Side-chain swaps in a minibinder against a YhcH/YjgK/YiaL family protein

The target is a YhcH/YjgK/YiaL family protein from Oscillospiraceae, and the site is a stretch of its strands with the neighboring loops. The binder has 66 residues in three helices. Every structure and outcome here is a computed prediction, untested by experiment.

Target sequence: MIYDTLSNVNTYAALSPRLRKALEYLASTDFSQVADGRYELEGDALFVNVMSVTTNPRPAAGSQRLEAHDKYLDVQYLAAGEEVIGVAPRAALGACEPGEGDICFLTGRCTYLPMGRGQFLVVWPQDAHAPCVAVDAPAPVRRVVAKVRIED

Starting binder: RTLEDLSPVTRSYFNYYFGMYVVNPNDEESVAEAKQGVLAHADSPEDEEIMKELFEKAIEEARRRQ

Computed backbone of the complex, before any changes:
Amino acid sequence: MIYDTLSNVNTYAALSPRLRKALEYLASTDFSQVADGRYELEGDALFVNVMSVTTNPRPAAGSQRLEAHDKYLDVQYLAAGEEVIGVAPRAALGACEPGEGDICFLTGRCTYLPMGRGQFLVVWPQDAHAPCVAVDAPAPVRRVVAKVRIED
Amino acid sequence: RTLEDLSPVTRSYFNYYFGMYVVNPNDEESVAEAKQGVLAHADSPEDEEIMKELFEKAIEEARRRQ
Repeated sequence: MIYDTLSNVNTYAALSPRLRKALEYLASTDFSQVADGRYELEGDALFVNVMSVTTNPRPAAGSQRLEAHDKYLDVQYLAAGEEVIGVAPRAALGACEPGEGDICFLTGRCTYLPMGRGQFLVVWPQDAHAPCVAVDAPAPVRRVVAKVRIED
Repeated sequence: RTLEDLSPVTRSYFNYYFGMYVVNPNDEESVAEAKQGVLAHADSPEDEEIMKELFEKAIEEARRRQ
């Protein structure tokens, strides 16, 4: 995973052309001028969701439900508000609960990373994450999630 | 049945996954991902049953508003 600020996007430019394009989009966009919705930068290979939601209550230690994806990596960013994102290595949490769509769930202990002061978080399929967790009490946030398809 | 029948935590995650993933209610993959997120946060078999019912009603309503 990568946890850094948008001022450092050039550090990661050589990793993937699509990841670079996603990070450059985040760094160059004034989201106060962007409506909620889905924005396709390269069809389903690279798209961005902008959504206004409320952060979820923080659970008891060891009870955090985390998600993971197999087909896409996520670039998580906040345009407004604050949250924490729980993170853990997927392998440390045991088996994923099966389901439909590119999402599965795990439960366990994680580290909470603060978001909302220019940070972005990149998670790959091996990185379990719990997005949109309240810092204290549930509060409004404006979330920007770039989905970058992993190459065959 | 209504969202008030769910625990506050379960209700929070229902609203979150529906809000984050159901941008287009006719996008079958996004709807499937939202449903999985909602069901993964059920606190009991009873809450899971309520969430399934509410999710189907919410999707049908969202499709009608298209």

Each step makes swaps in the reference, the best design so far, which is initially the starting binder. Swapped residues always belong to the binder, and the residues they contact belong to the target.

Step 1. Q: Y13 in helix 1 rests on the target's N56, Q36 in helix 2 lies against G99 and F105, and loop residue D27 has no steady partner. What do Y13V, D27G and Q36R do? A: Together they are predicted to be strongly deleterious, and the reference stays. No reliable binding pose emerges. Valine may be too short to reach N56, but any of the swaps could be responsible.

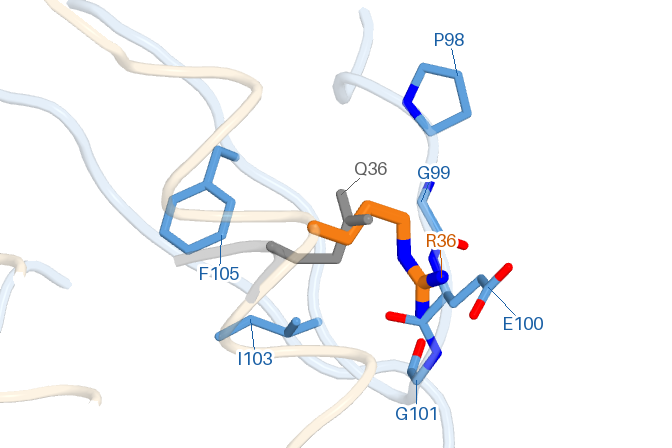
Q36R overlaid on the earlier pose near the target's G99, I103 and F105, with the old side chain gray, the new one orange and target residues blue. Throughout, dashed lines are the polar contacts of just the one model drawn; the text follows the consensus of the predictions, so the two can differ.

Step 2. Q: Neither S30 in helix 2 nor A62 in helix 3 keeps contact with the target. What follows from S30A with A62F? A: The pair is predicted to be strongly deleterious, leaving the binder without a dependable placement. The contacts do not explain this result.

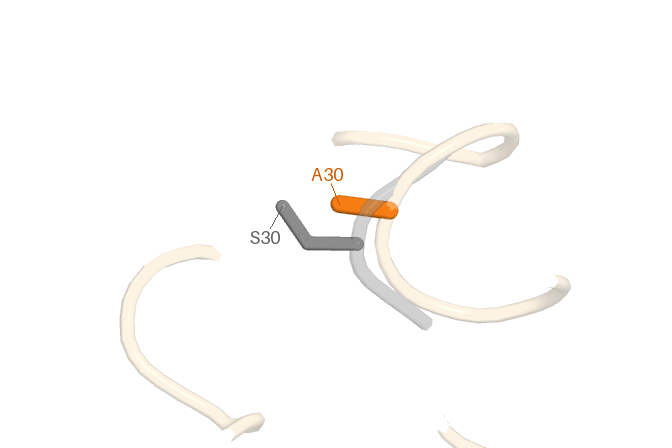
S30A overlaid on the earlier pose, with no target residue close enough to draw.

Step 3. Q: Y21 in helix 1 hydrogen-bonds to the target's E67. A40 in helix 2 touches F105 and bonds to R65 through its backbone. How do Y21T and A40W fare? A: The prediction is strongly deleterious, with no trustworthy pose. Threonine probably cannot reach E67, and tryptophan may crowd a place where the binder's backbone runs close to the target.

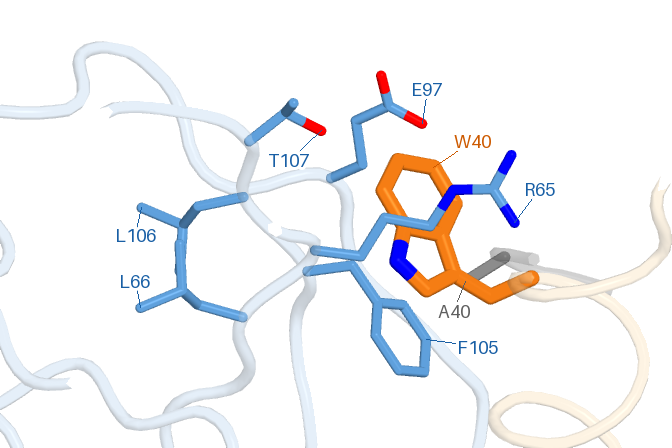
A40W beside the target's R65, E97 and F105.

Step 4. Q: M20 in helix 1 lies on the target's M51, V53 and R143, H41 in helix 2 leans on R65 and F105, and S30 has no partner. What happens with M20L, S30A and H41Q? A: This set is predicted to be strongly deleterious, and the binder's position becomes uncertain. Branched leucine may fit differently from flexible methionine, and glutamine lacks histidine's flat ring, but their effects cannot be separated.

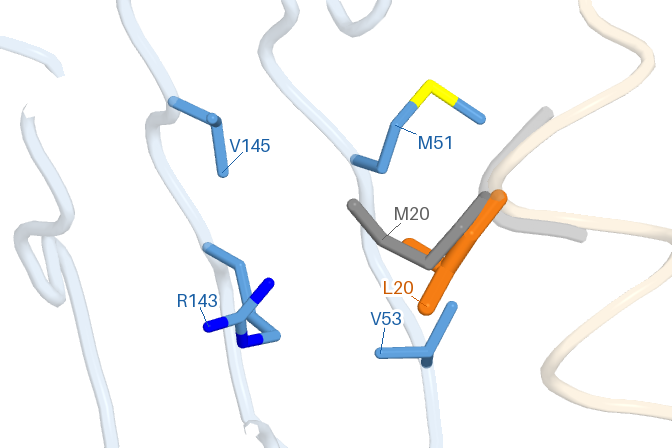
M20L overlaid on the earlier pose near the target's M51, V53 and R143.

Step 5. Q: In helix 1, Y13 touches the target's N56, Y17 touches F105, and both Y17 and Y21 hydrogen-bond to E67. What comes of Y13T, Y17F and Y21T? A: They are predicted to be strongly deleterious, and no convincing complex forms. Removing both tyrosine hydroxyls that meet E67 plausibly deprives its carboxylate of donors, though shortening position 13 may also matter.

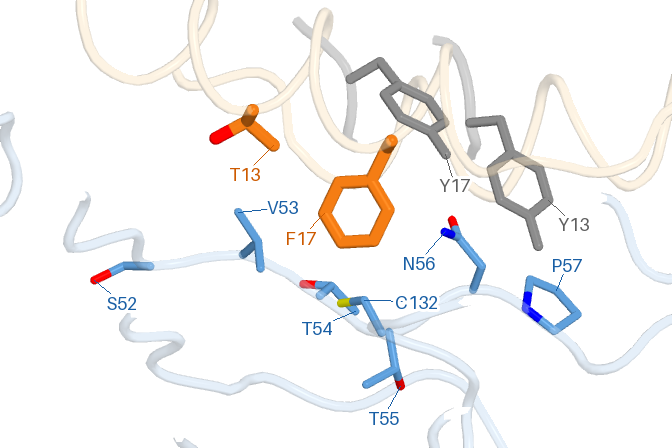
Y17F and Y13T, with the target's V53, N56, P57 and C132.

Step 6. Q: E33 in helix 2 lies along the target's G101, D102 and I103, bonding to the D102 backbone, while A40 meets R65 and F105. What is the effect of E33D and A40R? A: The effect is predicted to be strongly deleterious. D33 bonds to the backbone of the target's E100 and G101 instead. R40 keeps the old contacts, forms a salt bridge with E97 and bonds to L106 and T107, but puts its positive charge near R65. In helix 1, Y17 leaves F105, M20 leaves V53 and V23 leaves M51. The new polar contacts apparently fail to repay the repulsion and lost packing.

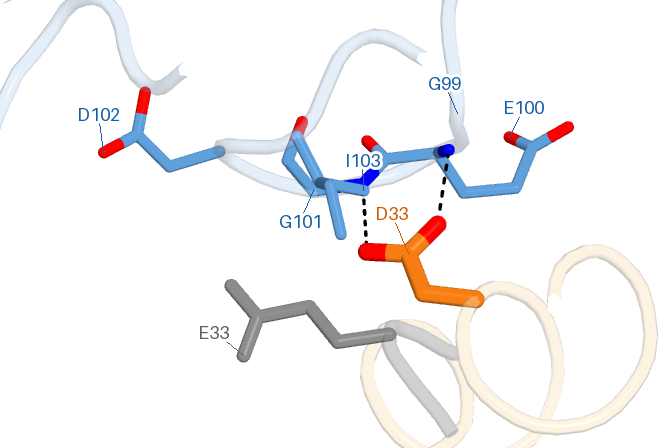
E33D beside the target's loop from G99 to I103.

Step 7. Q: A32 in helix 2 touches the target's E100, and E33 lies along G101 to I103 with a bond to the D102 backbone. How does the design respond to A32H and E33K? A: These swaps are predicted to be deleterious. H32 adds a hydrogen bond to the target's E100, while K33 keeps the packing but drops the bond to D102. Lysine cannot accept a hydrogen bond as glutamate can, which may outweigh the histidine's gain.

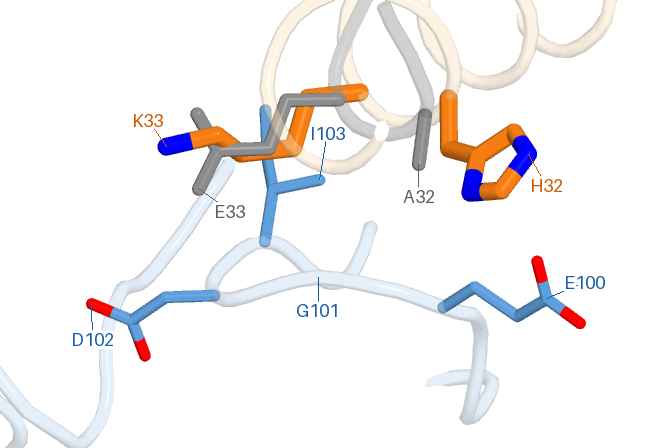
E33K and A32H beside the target's E100, G101, D102 and I103.

Step 8. Q: G19 in helix 1 only grazes the target's M51 and V53, and S30 and V31 in helix 2 have no lasting contacts. What do G19Q, S30A and V31T bring? A: They are predicted to be beneficial, and all three enter the reference. Q19 settles on the target's V53, while A30 and T31 remain out of contact. The binder's Y16 gains a hydrogen bond to R143, and its V23 reaches the target's G37 and N49. Y16 gives up N56, M20 gives up V53, and Y21 loses its bond to E67. Glutamine may fill a gap and steady the helix better than glycine, although no swap is tested alone.

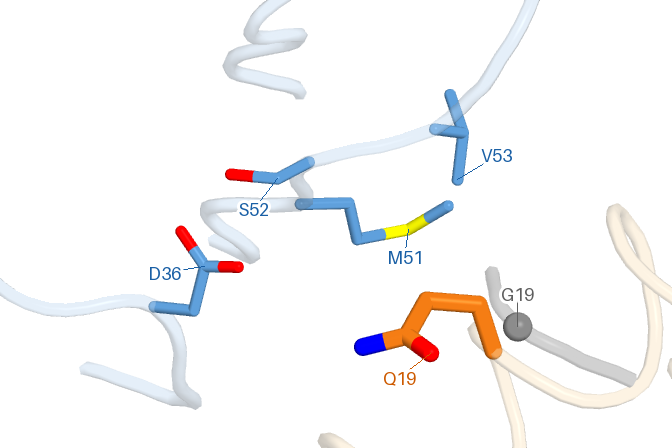
G19Q beside the target's D36, M51, S52 and V53.

Step 9. Q: A40 touches the target's F105 and makes a backbone bond to R65, while A62 is away from the interface. Where do A40G and A62F lead? A: The combination is predicted to be beneficial, and both swaps are carried forward. G40 keeps the bond to R65 without touching F105, and F62 makes no steady target contact. The binder's Y16 gains M51, Y17 moves from F105 to I103, and V23 forms a backbone-to-backbone bond with R38. A32 and E33 ease away from E100 and G101, respectively. Dropping a methyl group may let the binder reseat, consistent with the poor showing of variants carrying W40 or R40, though F62 could contribute indirectly. S30A and A62F, deleterious together in step 2, now coexist, so context seems to matter.

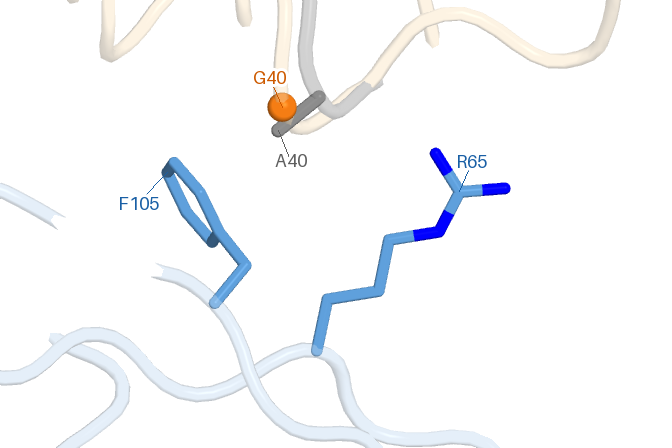
A40G beside the target's R65 and F105.

Step 10. Q: Y13 rests on the target's N56, Q19 rests on V53, and A32 just brushes E100 and G101. What results from Y13A, Q19F and A32S? A: The result is predicted to be strongly deleterious, with no credible pose. Alanine probably leaves N56 uncovered, and a rigid phenyl ring may fit V53 less readily than glutamine.

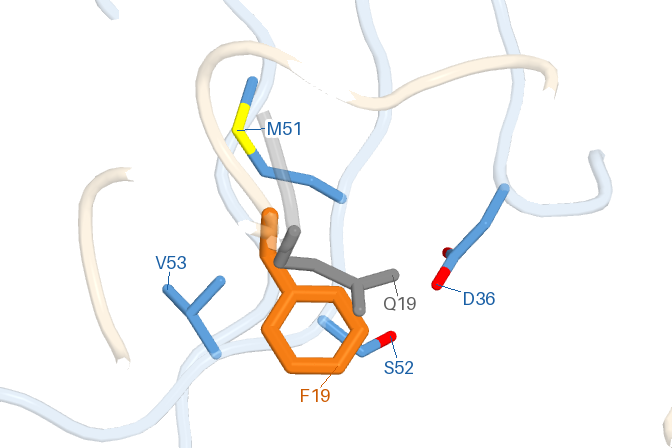
Q19F beside the target's D36, M51, S52 and V53.

Step 11. Q: Y16 in helix 1 covers the target's M51, V53 and C132 and hydrogen-bonds to R143. Y13 touches N56, and A32 skims E100 and G101. How do Y13M, Y16E and A32L turn out? A: Jointly they are predicted to be strongly deleterious, and the binder finds no settled position. Glutamate could pair with R143, but likely suits the nonpolar patch poorly. Every replacement of Y13 has also fared badly, though always alongside other swaps.

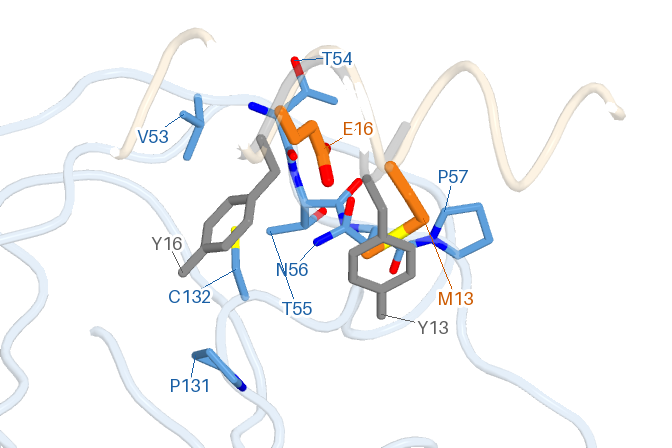
Y16E and Y13M overlaid on the earlier pose near the target's V53, N56, P57 and C132.

Step 12. Q: V23 in helix 1 sits on the target's G37, N49 and M51, with a backbone bond to R38. H41 touches R65 and F105 and bonds to R65 through its backbone, and loop residue D43 forms a salt bridge with R65. What about V23I, H41Y and D43E? A: These are predicted to be deleterious. I23 keeps the packing but loses the bond to R38, Y41 retains only its packing on R65, and E43 loses the bridge. The binder's Q19 gains M51, but Y17 leaves I103 and E33 loses a salt bridge with K147. Although chemically similar, the larger side chains seem to upset the spacing.

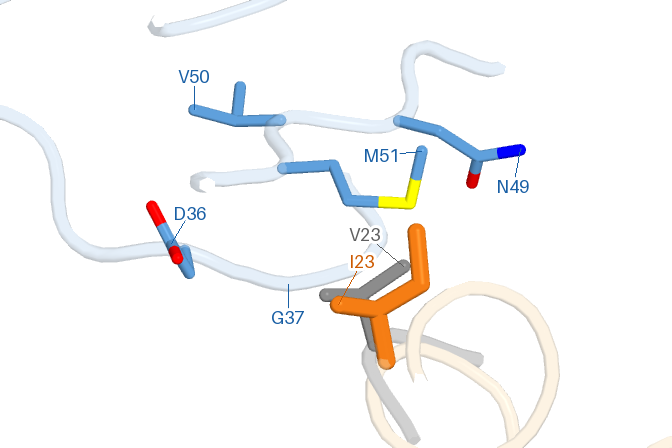
V23I beside the target's G37, N49 and M51.

Step 13. Q: S12 in helix 1 hydrogen-bonds to the target's N56, M20 now only grazes M51, and D43 pairs with R65. What happens with S12E, M20E and D43T? A: A strongly deleterious effect is predicted, and the pose is unresolved. Threonine cannot replace the salt bridge, and the glutamates may be poor matches for the close approach to N56 and the nonpolar M51.

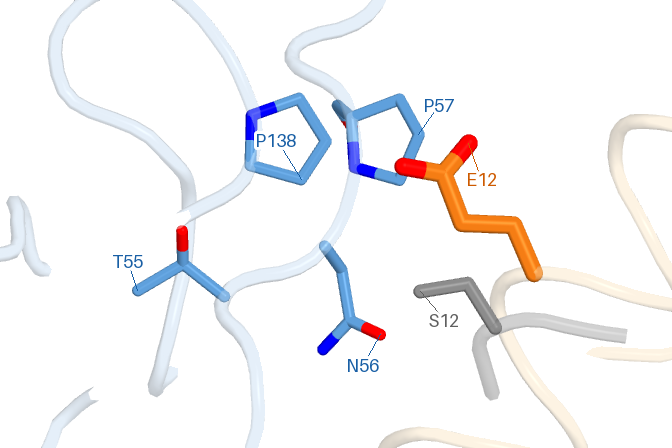
S12E overlaid on the earlier pose near the target's T55, N56 and P57.

Step 14. Q: E33 touches the target's I103 and pairs with K147, though it lies near the like-charged E67. D43 pairs with R65. What do E33K and D43N do? A: They are predicted to be strongly deleterious. K33 still touches I103 but faces the positive K147, and N43 loses R65. The binder's E29 and A32 gain contacts with D102 and E100, while Y16 loses R143 and Y17 loses I103. Giving up the salt bridges likely costs more than easing the repulsion from E67 returns.

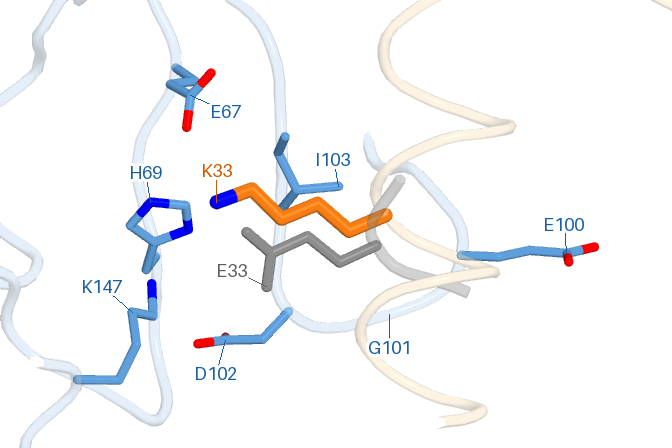
E33K among the target's E67, I103 and K147.

Step 15. Q: S12 bonds to the target's N56, and V23 meets its G37, N49 and M51 with a backbone bond to R38. How do S12E and V23M compare with the reference? A: They are predicted to be strongly deleterious. E12 merely brushes T54 and N56. M23 adds V50 to its packing but loses the bond to R38, and the binder's Q19 leaves V53. As with isoleucine, extra bulk at position 23 may hold the backbones apart.

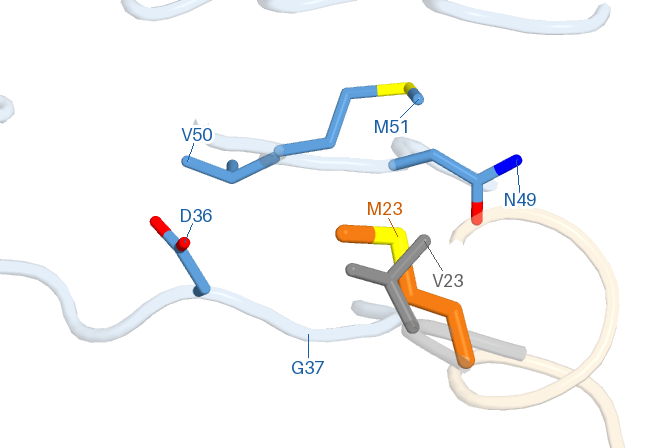
V23M beside the target's G37, N49, V50 and M51.

Step 16. Q: D27 now lies against the target's R38 in a salt bridge, close to the like-charged D44. In helix 2, Q36 touches I103, and the binder's G37 skims I103 and F105. What follows from D27T, Q36E and G37E? A: The trio is predicted to be strongly deleterious, giving no reliable complex. Threonine cannot keep the bridge, and the glutamates bring charge toward nonpolar side chains, so either change could be at fault.

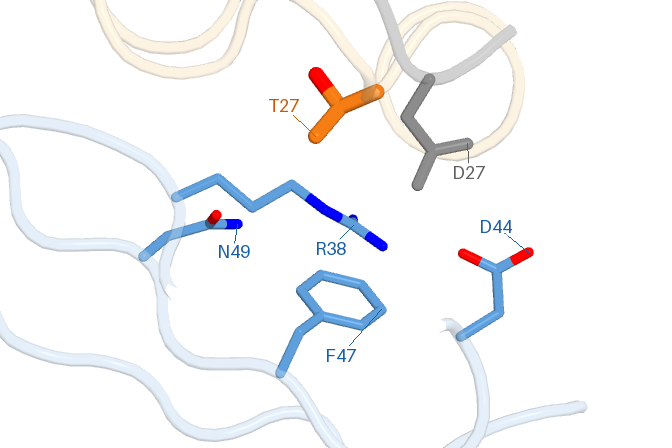
D27T overlaid on the earlier pose near the target's R38, D44, F47 and N49.

The best design is the one from step 9, carrying G19Q, S30A, V31T, A40G and A62F. It is predicted to be far better than the start, with a confidently modelled interface.

Final binder: RTLEDLSPVTRSYFNYYFQMYVVNPNDEEATAEAKQGVLGHADSPEDEEIMKELFEKAIEEFRRRQ

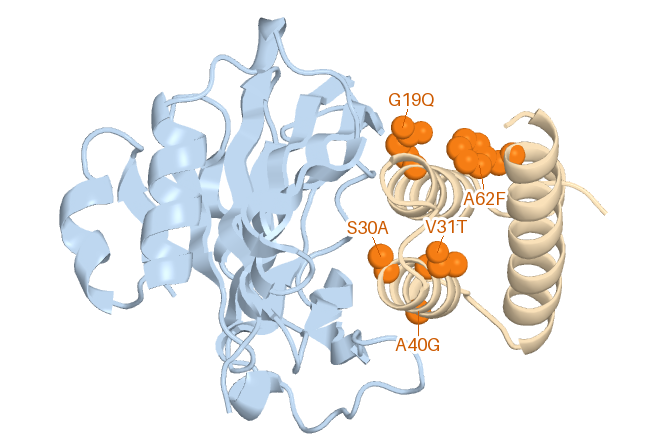
The final complex, with the target pale blue, the binder pale orange and the side chains that differ from the start as orange spheres.

What does this target want? Since the swaps come in groups, each preference is an inference. Along the binder's helix 1, the predictions favor a small hydrogen-bonding S12 and an aromatic Y13 at the target's N56, and tyrosines at 16 and 17 that combine packing with bonds to R143 and E67. They also favor glutamine at 19 over V53, and a compact valine at 23 that lets the backbone meet R38.

Beyond that helix, they favor acidic binder residues facing the target's positive charges: D27 with R38, E29 with K71, E33 with K147 and D43 with R65. Glycine at 40 and histidine at 41 suit the close backbone approach to R65, with Q36 on I103 and H41 on F105. The predictions argue against bulk at binder positions 23 and 40, lysine at 33, replacing D43, and new charges at 12, 16 or 20.